# Side-chain swaps in an antibody Fv against an HPr family protein

The target is an HPr family phosphocarrier protein from a Lachnospiraceae bacterium.

Target sequence: MTDIPVLLNDKDQIEKFVQINSSLECQVDVSDGRISINGKSIIGLLSLSLFDPLHVSLIGENINVSKVVSAYKKYNLIA

Starting Fv: VH: EVQLLESGGGLVQPGGSLRLSCAASGLTISKETMTWVRQAPGKGLEWVSGINSRRGNTYYADSVKGRFTISRDNSKNTLYLQMNSLRAEDTAVYYCAKLDVTLPVYAYWGQGTLVTVSS VL: DIQMTQSPSSLSASVGDRVTITCRSSQGILFFLAWYQQKPEKAPQSLIYATSNRASGVPSRFSGSGSGTDFTLTISNLQPEDFATYYCQQLFDETDTFGGGTKVEIK

This is the structural model for those sequences.
């Protein structure tokens, strides 16, 4: 069960976030607490309240969550 | 224009210590992810250490863990590498470099400073 | 640490040749692969970022490709200034490991 807190303050962070997620084999769900969207969709992300931290869920089998967290952390996406 | 200038290299005996400096201009060290990379004579590039821009978390290659410490002095806009318990295999040219996180790639490199560990 | 295995370690080629250098990671790094060119007694210079994007000022004869664990740098129409050593680097996690390098020599 994953709940990775992410904060996307600008366009570059949003693009990097989508770029990372789109490279993952697993499903990526992103919620602002109100709705959930596909974390691989930049248009979907723009429908969220980006002012506050988002909640990322990685859904699938054999997911290396710690590696995904490391990538998010390296690129300053962790809230 | 970004410039990085390494200093502090020299000849040191095994078991000794040195501190390398990387003075930066055209960027603010505290806002950047900064790294040290070394290259032994006639050999390839080896990543040594990094310090992350956000929280200043530090990371090390296994070959130097416990012996080297990366740090920065924001008031002097300078990156440091404290090298302790030096070994012959630490002999190398040491570069500082800046990671451009938006690309990503090491976009700026210093000229390097030579460290020689020899009896 | 993620290990980067680069091959060949050296090659000889003539001006005008097409050369291919490969880089393999010990685990998936997505697209986070960069290439550098280094000439003797100089710092490395960025060449390719994010697998396939040329850095500013890099000629179009340099191209990168690959994904996941297997990556390739191709130099088409090799020029005299391209005789240098080339390195790949993974930038996926907090350890920014380099490949062992490929020396491209004139023959």
């Amino acid at each position: 069960m994953t709940d990775i807190p992410v904060l996307l303050n600008d366009k570059d962070q949003i693009e990097k976030f989508v770029q990372i997620n789109s490279s993952l084999e697993c499903q990526v769900d992103v919620s602002d607490g109100r709705i959930s969207i596909n974390g691989k969709s930049i248009i979907g992300l723009l429908s969220l309240s980006l002012f506050d931290p988002l909640h990322v869920s990685l859904i699938g089998e054999n997911i290396n969550v710690s590696k995904v967290v490391s990538a998010y952390k390296k690129y300053n996406l962790i809230a | 224009e970004v410039q990085l200038l390494e200093s502090g290299g020299g000849l040191v005996q095994p078991g000794g210590s040195l501190r390398l400096s990387c003075a930066a201009s055209g960027l603010t060290i505290s806002k950047e992810t900064m790294t040290w990379v070394r290259q032994a004579p006639g050999k390839g590039l080896e990543w040594v250490s990094g310090i992350n821009s956000r929280r200043g978390n530090t990371y090390y290659a296994d070959s130097v863990k416990g012996r080297f410490t990366i740090s920065r002095d924001n008031s002097k806009n300078t990156l440091y590498l404290q090298m302790n318990s030096l070994r012959a295999e630490d002999t190398a040219v040491y570069y500082c470099a800046k990671l451009d996180v938006t690309l990503p790639v090491y976009a700026y490199w210093g000229q390097g400073t030579l460290v020689t560990v020899s009896s | 640490d993620i290990q980067m295995t680069q091959s060949p370690s050296s090659l000889s080629a003539s001006v005008g040749d097409r050369v291919t250098i490969t880089c393999r990671s010990s685990q998936g790094i997505l697209f986070f692969l960069a290439w550098y060119q280094q000439k003797p007694e100089k710092a490395p210079q960025s060449l390719i970022y994010a697998t396939s994007n040329r850095a500013s000022g890099v000629p179009s004869r340099f191209s990168g490709s690959g994904s996941g664990t297997d990556f390739t740098l191709t130099i088409s129409n090799l020029q005299p200034e391209d005789f240098a050593t080339y390195y790949c680097q993974q930038l996926f996690d907090e350890t920014d490991t380099f490949g062992g390098g490929t020396k491209v020599e004139i023959k």

The site is largely helical, spanning target Lys16 to Ser23 and Lys67 to Tyr75, with Asn76 in the adjoining loop. Every structure and binding outcome here comes from prediction, and nothing is measured.

Binder residues are labelled heavy or light and numbered sequentially along each chain. Each mutant is built from and compared with the template, the best design so far.

## Heavy CDR-H2 and light CDR-L1

Heavy Asn52, which only grazes target Lys73, Lys74 and Asn76, is swapped to Gly. In this mutant, predicted binding is weaker than in the template, which stays. The model cannot place the mutant reliably. Glycine may loosen the loop, or the faint contacts may matter more than they appear to.

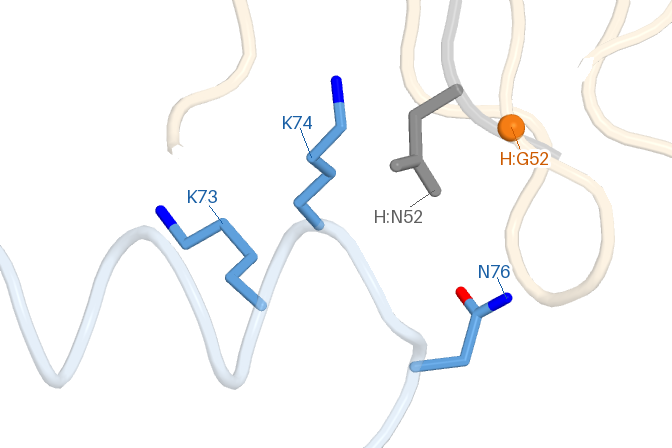
Heavy Asn52 to Gly, with the old side chain in gray, the new residue in orange and target Lys73, Lys74 and Asn76 in blue. In every panel, a dashed line is a polar contact in that particular model; the description keeps to bonds found in a majority of the models.

Light Leu30 to Phe replaces a side chain resting against target Ser23. The mutant is predicted to lose affinity and is set aside. No dependable pose emerges, so a poor fit of the larger, rigid ring is only a guess.

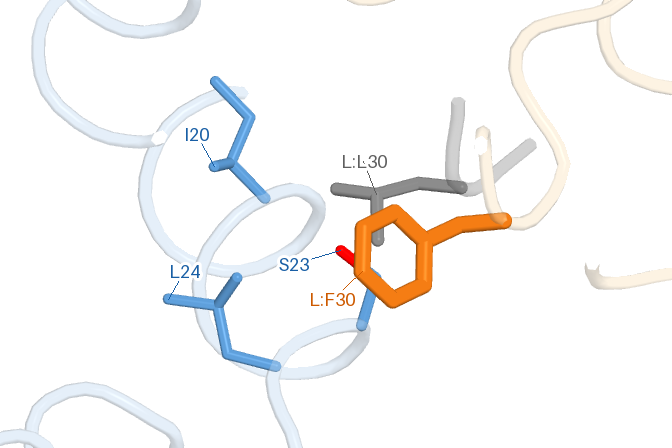
Light Leu30 to Phe, with target Ile20, Ser23 and Leu24.

## Light CDR-L3 along the helix

Light Phe92 lies against target Lys67 and Ala71. With Val in its place, predicted affinity rises sharply, and this mutant becomes the template. Val92 keeps only the Lys67 contact. Elsewhere, the heavy Val101 backbone gains a hydrogen bond to target Lys16, light Phe31 reaches target Ile20, and light Leu30 leaves target Ser23. The smaller side chain probably lets the whole Fv settle differently.

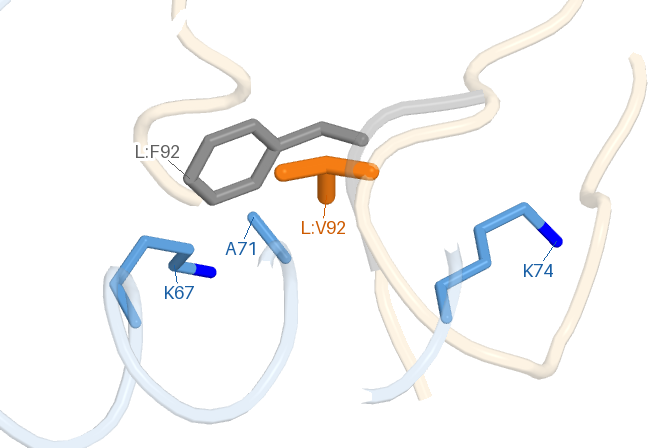
Light Phe92 to Val, with target Lys67, Ala71 and Lys74.

Light Leu91 to Tyr changes a residue that leans on target Lys74 and hydrogen-bonds through its backbone to target Tyr75. This sequence is predicted to bind far more loosely and is dropped. Its docking is uncertain, but the bulky ring may displace the backbone that holds Tyr75.

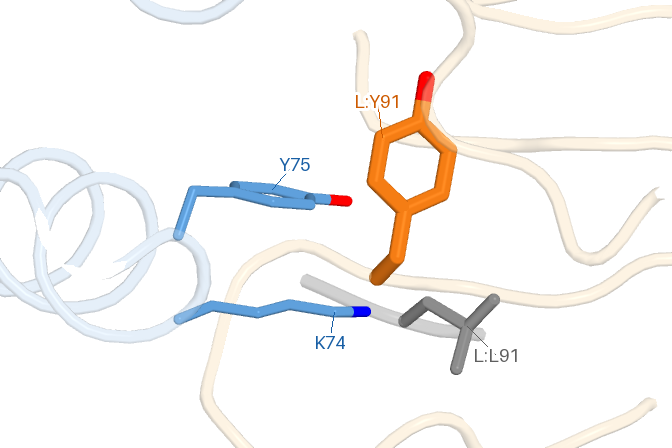
Light Leu91 to Tyr, with target Lys74 and Tyr75.

## Loop contacts across both chains

Heavy Arg55 hydrogen-bonds to the backbone of target Lys73. When it is swapped to Pro, binding is expected to weaken greatly, so the template stands. Pro55 makes no lasting contact, and neighbouring heavy Arg54 loses a salt bridge with target Asp10. Proline restricts the backbone and lacks an amide hydrogen, so it likely distorts the loop.

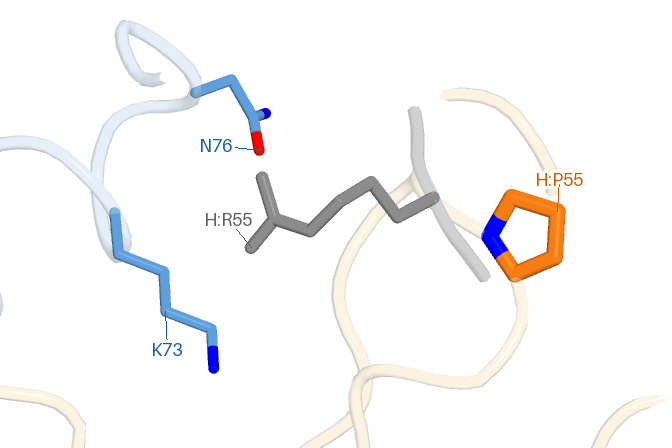
Heavy Arg55 to Pro, with target Lys73 and Asn76.

One mutant combines heavy Pro104 to Glu, light Phe31 to Tyr and light Glu94 to Gln. Beforehand, Pro104 touches target Tyr75, Phe31 covers target Gln19, Ile20 and Ser23, and Glu94 just brushes target Lys73 and Lys74. Following these swaps, the binder is predicted to bind more tightly, and all three enter the template.

Heavy Glu104 keeps the Tyr75 contact and adds packing and a salt bridge with target Lys16. Light Tyr31 hydrogen-bonds to target Gln19 but leaves Ile20, and light Gln94 rests on target Lys74. Target Ala71 gains packing from light Phe32 and a backbone-to-backbone hydrogen bond with light Val92, while heavy Val101 leaves target Tyr75. The new charge pair is a plausible contributor, but no swap can be credited alone.

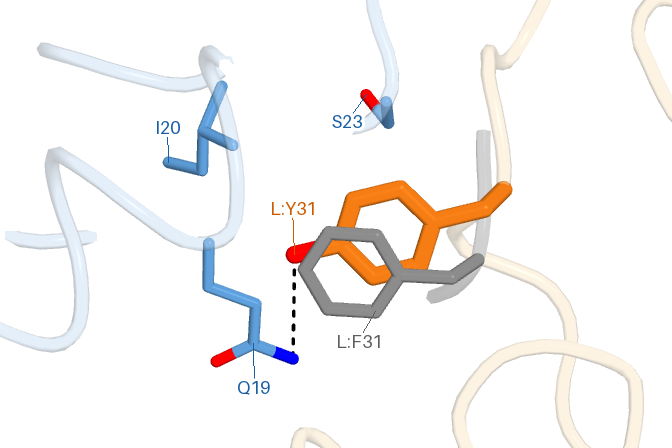
Light Phe31 to Tyr, with target Gln19, Ile20 and Ser23.

Light Asp93 to Trp alters a residue whose backbone hydrogen-bonds to target Lys74. In this mutant, computed binding is far weaker than in the template, so Asp stays. No trustworthy arrangement is found. The large indole may crowd the loop, and the swap also removes a negative charge beside a lysine-rich helix.

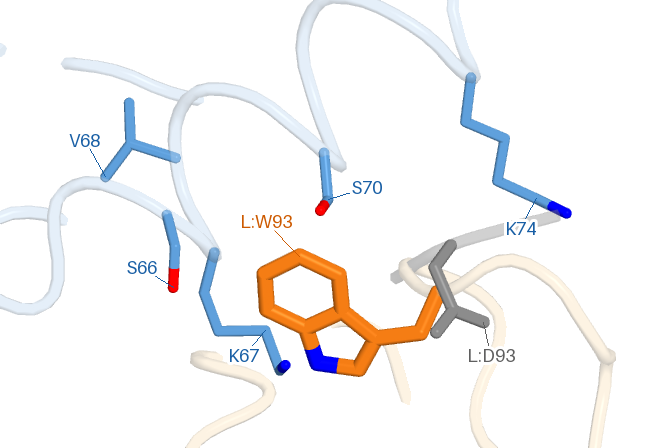
Light Asp93 to Trp, laid onto the earlier design's pose, with target Lys67, Ser70 and Lys74.

Heavy Arg55, which now only skims target Ile78 and Ala79, is swapped to Asn. The mutant is predicted to gain affinity and becomes the template. Asn55 itself scarcely reaches target Asn76. Heavy Arg54 gains packing against target Gln13, as does light Leu30 against target Lys67, while heavy Glu104 loses its packing against target Lys16 and light Tyr31 lets go of target Gln19. The benefit looks indirect, and these mixed changes do not clearly explain it.

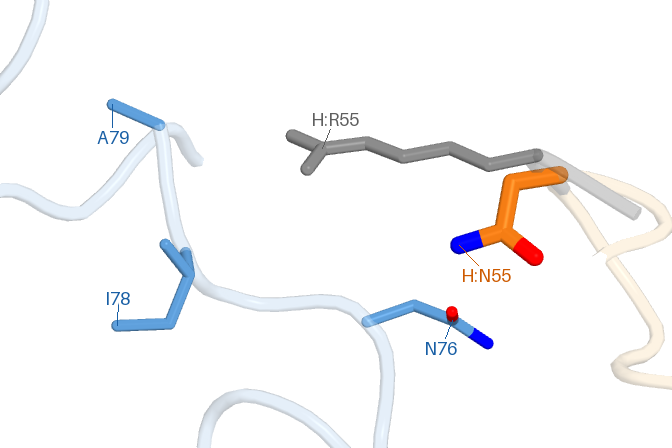
Heavy Arg55 to Asn, with target Asn76, Ile78 and Ala79.

Light Tyr31 now sits against target Ser23 alone. With Thr put there, predicted affinity roughly holds, and the template is unchanged. Thr31 hardly meets Ser23, but heavy Val101 gains packing against target Lys16 and Tyr75, and heavy Glu104 against Lys16. These gains may offset the missing ring.

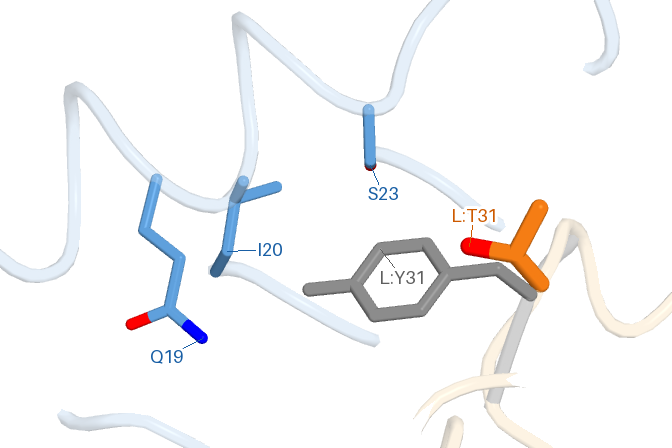
Light Tyr31 to Thr, with target Gln19, Ile20 and Ser23.

Heavy Asn55 to Ser replaces a residue in glancing contact with target Asn76. The sequence is modelled to bind about as tightly, and Asn is retained. Ser55 makes the same faint contact, suggesting that either small polar side chain suits the loop.

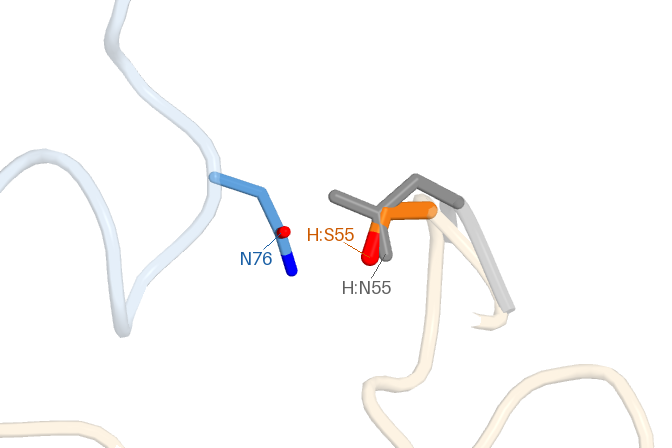
Heavy Asn55 to Ser, with target Asn76.

## Around target Tyr75, Asn76 and Lys16

Light Phe32 nestles against target Ile20, Ala71 and Tyr75. When it is swapped to Asp, predicted binding weakens severely, and Phe is kept. The model settles on no clear complex. The likely cost is trading a ring that covers a hydrophobic patch for a short, charged group that is hard to bury.

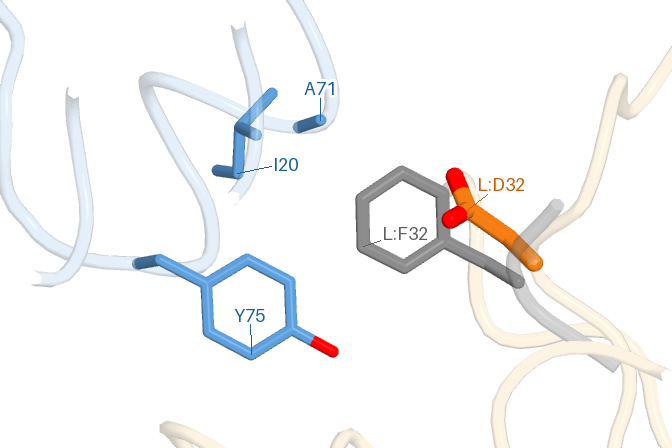
Light Phe32 to Asp, laid onto the earlier design's pose, with target Ile20, Ala71 and Tyr75.

Heavy Val101 hydrogen-bonds to target Lys16 through its backbone. Following a swap to Ile, the binder is expected to bind about as tightly as the template, which stays. Ile101 keeps that bond and reaches target Tyr75, while light Ile2 meets target Lys67. The added packing apparently counts for little.

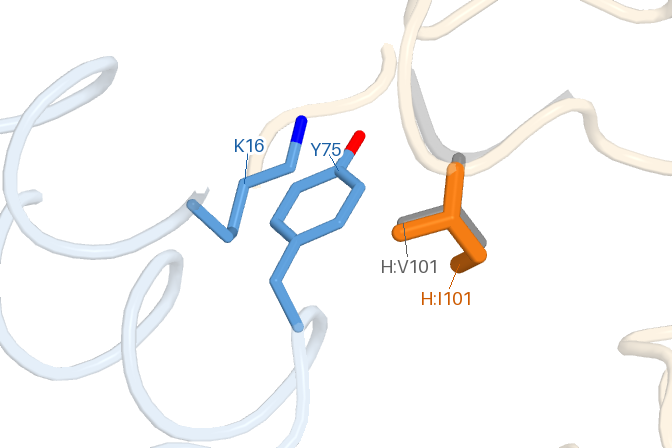
Heavy Val101 to Ile, with target Lys16 and Tyr75.

Heavy Ser53 to Asn changes a hydrogen-bond partner of target Asn76. In this mutant, computed binding is about as strong as in the template, and Ser remains. Asn53 also bonds to Asn76, so either polar group seems to serve. Heavy Val101 gains packing against target Tyr75, and light Leu91 loses it against target Lys74.

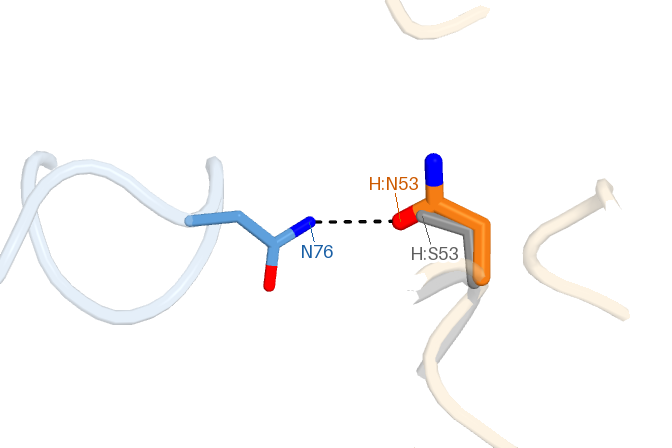
Heavy Ser53 to Asn, with target Asn76.

Heavy Val101, with its backbone bond to target Lys16, is swapped to Tyr. The mutant is predicted to keep roughly the template's affinity and is not carried forward. Tyr101 retains the bond, lies against target Asp12, Lys16 and Tyr75, and hydrogen-bonds to the Tyr75 backbone. Heavy Glu104 regains packing against target Lys16 but loses a hydrogen bond to target Gln19. That loss may offset the gains, and more contacts need not mean tighter predicted binding.

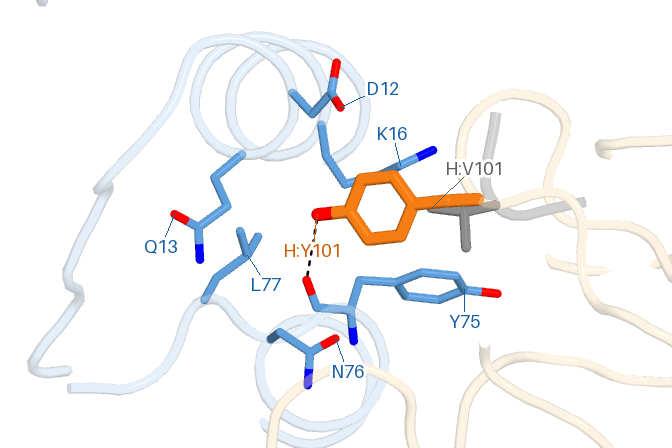
Heavy Val101 to Tyr, with target Asp12, Lys16 and Tyr75.

Heavy Thr102 makes a backbone hydrogen bond to target Gln19. With Lys in its place, modelled affinity holds about level, and the template keeps Thr. The bond persists, probably because it does not involve the side chain.

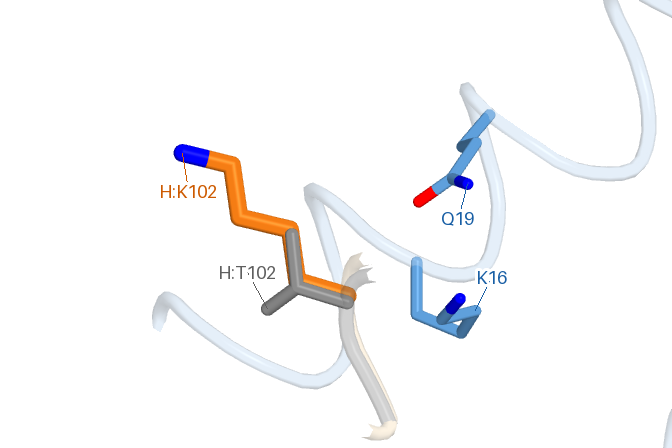
Heavy Thr102 to Lys, with target Lys16 and Gln19.

Light Leu91 to Tyr is applied to the current template, where Leu still touches target Lys74 and its backbone bonds to target Tyr75. The sequence is predicted to bind much more loosely and is discarded. Its placement is again unresolved. The same result on two templates suggests that the ring is a poor fit at this position.

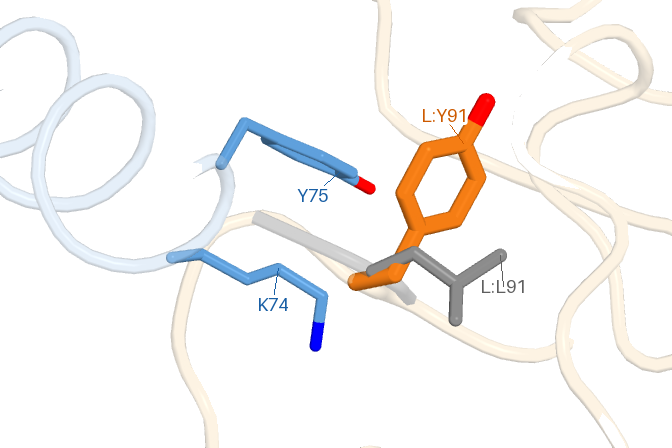
Light Leu91 to Tyr, laid onto the earlier design's pose, with target Lys74 and Tyr75.

## The whole interface

The best design carries heavy Arg55 to Asn and Pro104 to Glu, with light Phe31 to Tyr, Phe92 to Val and Glu94 to Gln. Its predicted binding is far better than the start's, and its interface is modelled with confidence.

Final Fv: VH: EVQLLESGGGLVQPGGSLRLSCAASGLTISKETMTWVRQAPGKGLEWVSGINSRNGNTYYADSVKGRFTISRDNSKNTLYLQMNSLRAEDTAVYYCAKLDVTLEVYAYWGQGTLVTVSS VL: DIQMTQSPSSLSASVGDRVTITCRSSQGILYFLAWYQQKPEKAPQSLIYATSNRASGVPSRFSGSGSGTDFTLTISNLQPEDFATYYCQQLVDQTDTFGGGTKVEIK

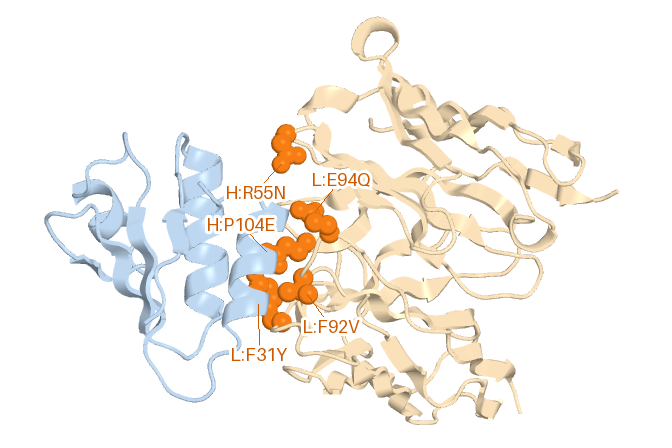
The final complex, with the target in pale blue, the binder in pale orange and side chains that differ from the start as orange spheres.

The predictions favor a hydrophobic ring at light 32 over target Ile20, Ala71 and Tyr75, beside a compact CDR-L3. There, light Leu91, Val92 and Asp93 make backbone hydrogen bonds to target Tyr75, Ala71 and Lys74 respectively, and an aromatic residue fares far worse at each position.

Around this core, the favored design matches charges: light Asp96 with target Lys74, heavy Glu104 with target Lys16, and heavy Arg54 with target Asp10, though none is tested alone. Polar side chains at heavy 52 and 53 hydrogen-bond to target Asn76, and a small polar residue suits heavy 55. Heavy 101 and 102, which bond through their backbones, tolerate the swaps tried, as does light 31.

Besides aromatic bulk at light 91 to 93, the predictions argue against Asp at light 32, Phe at light 30, Gly at heavy 52 and Pro at heavy 55.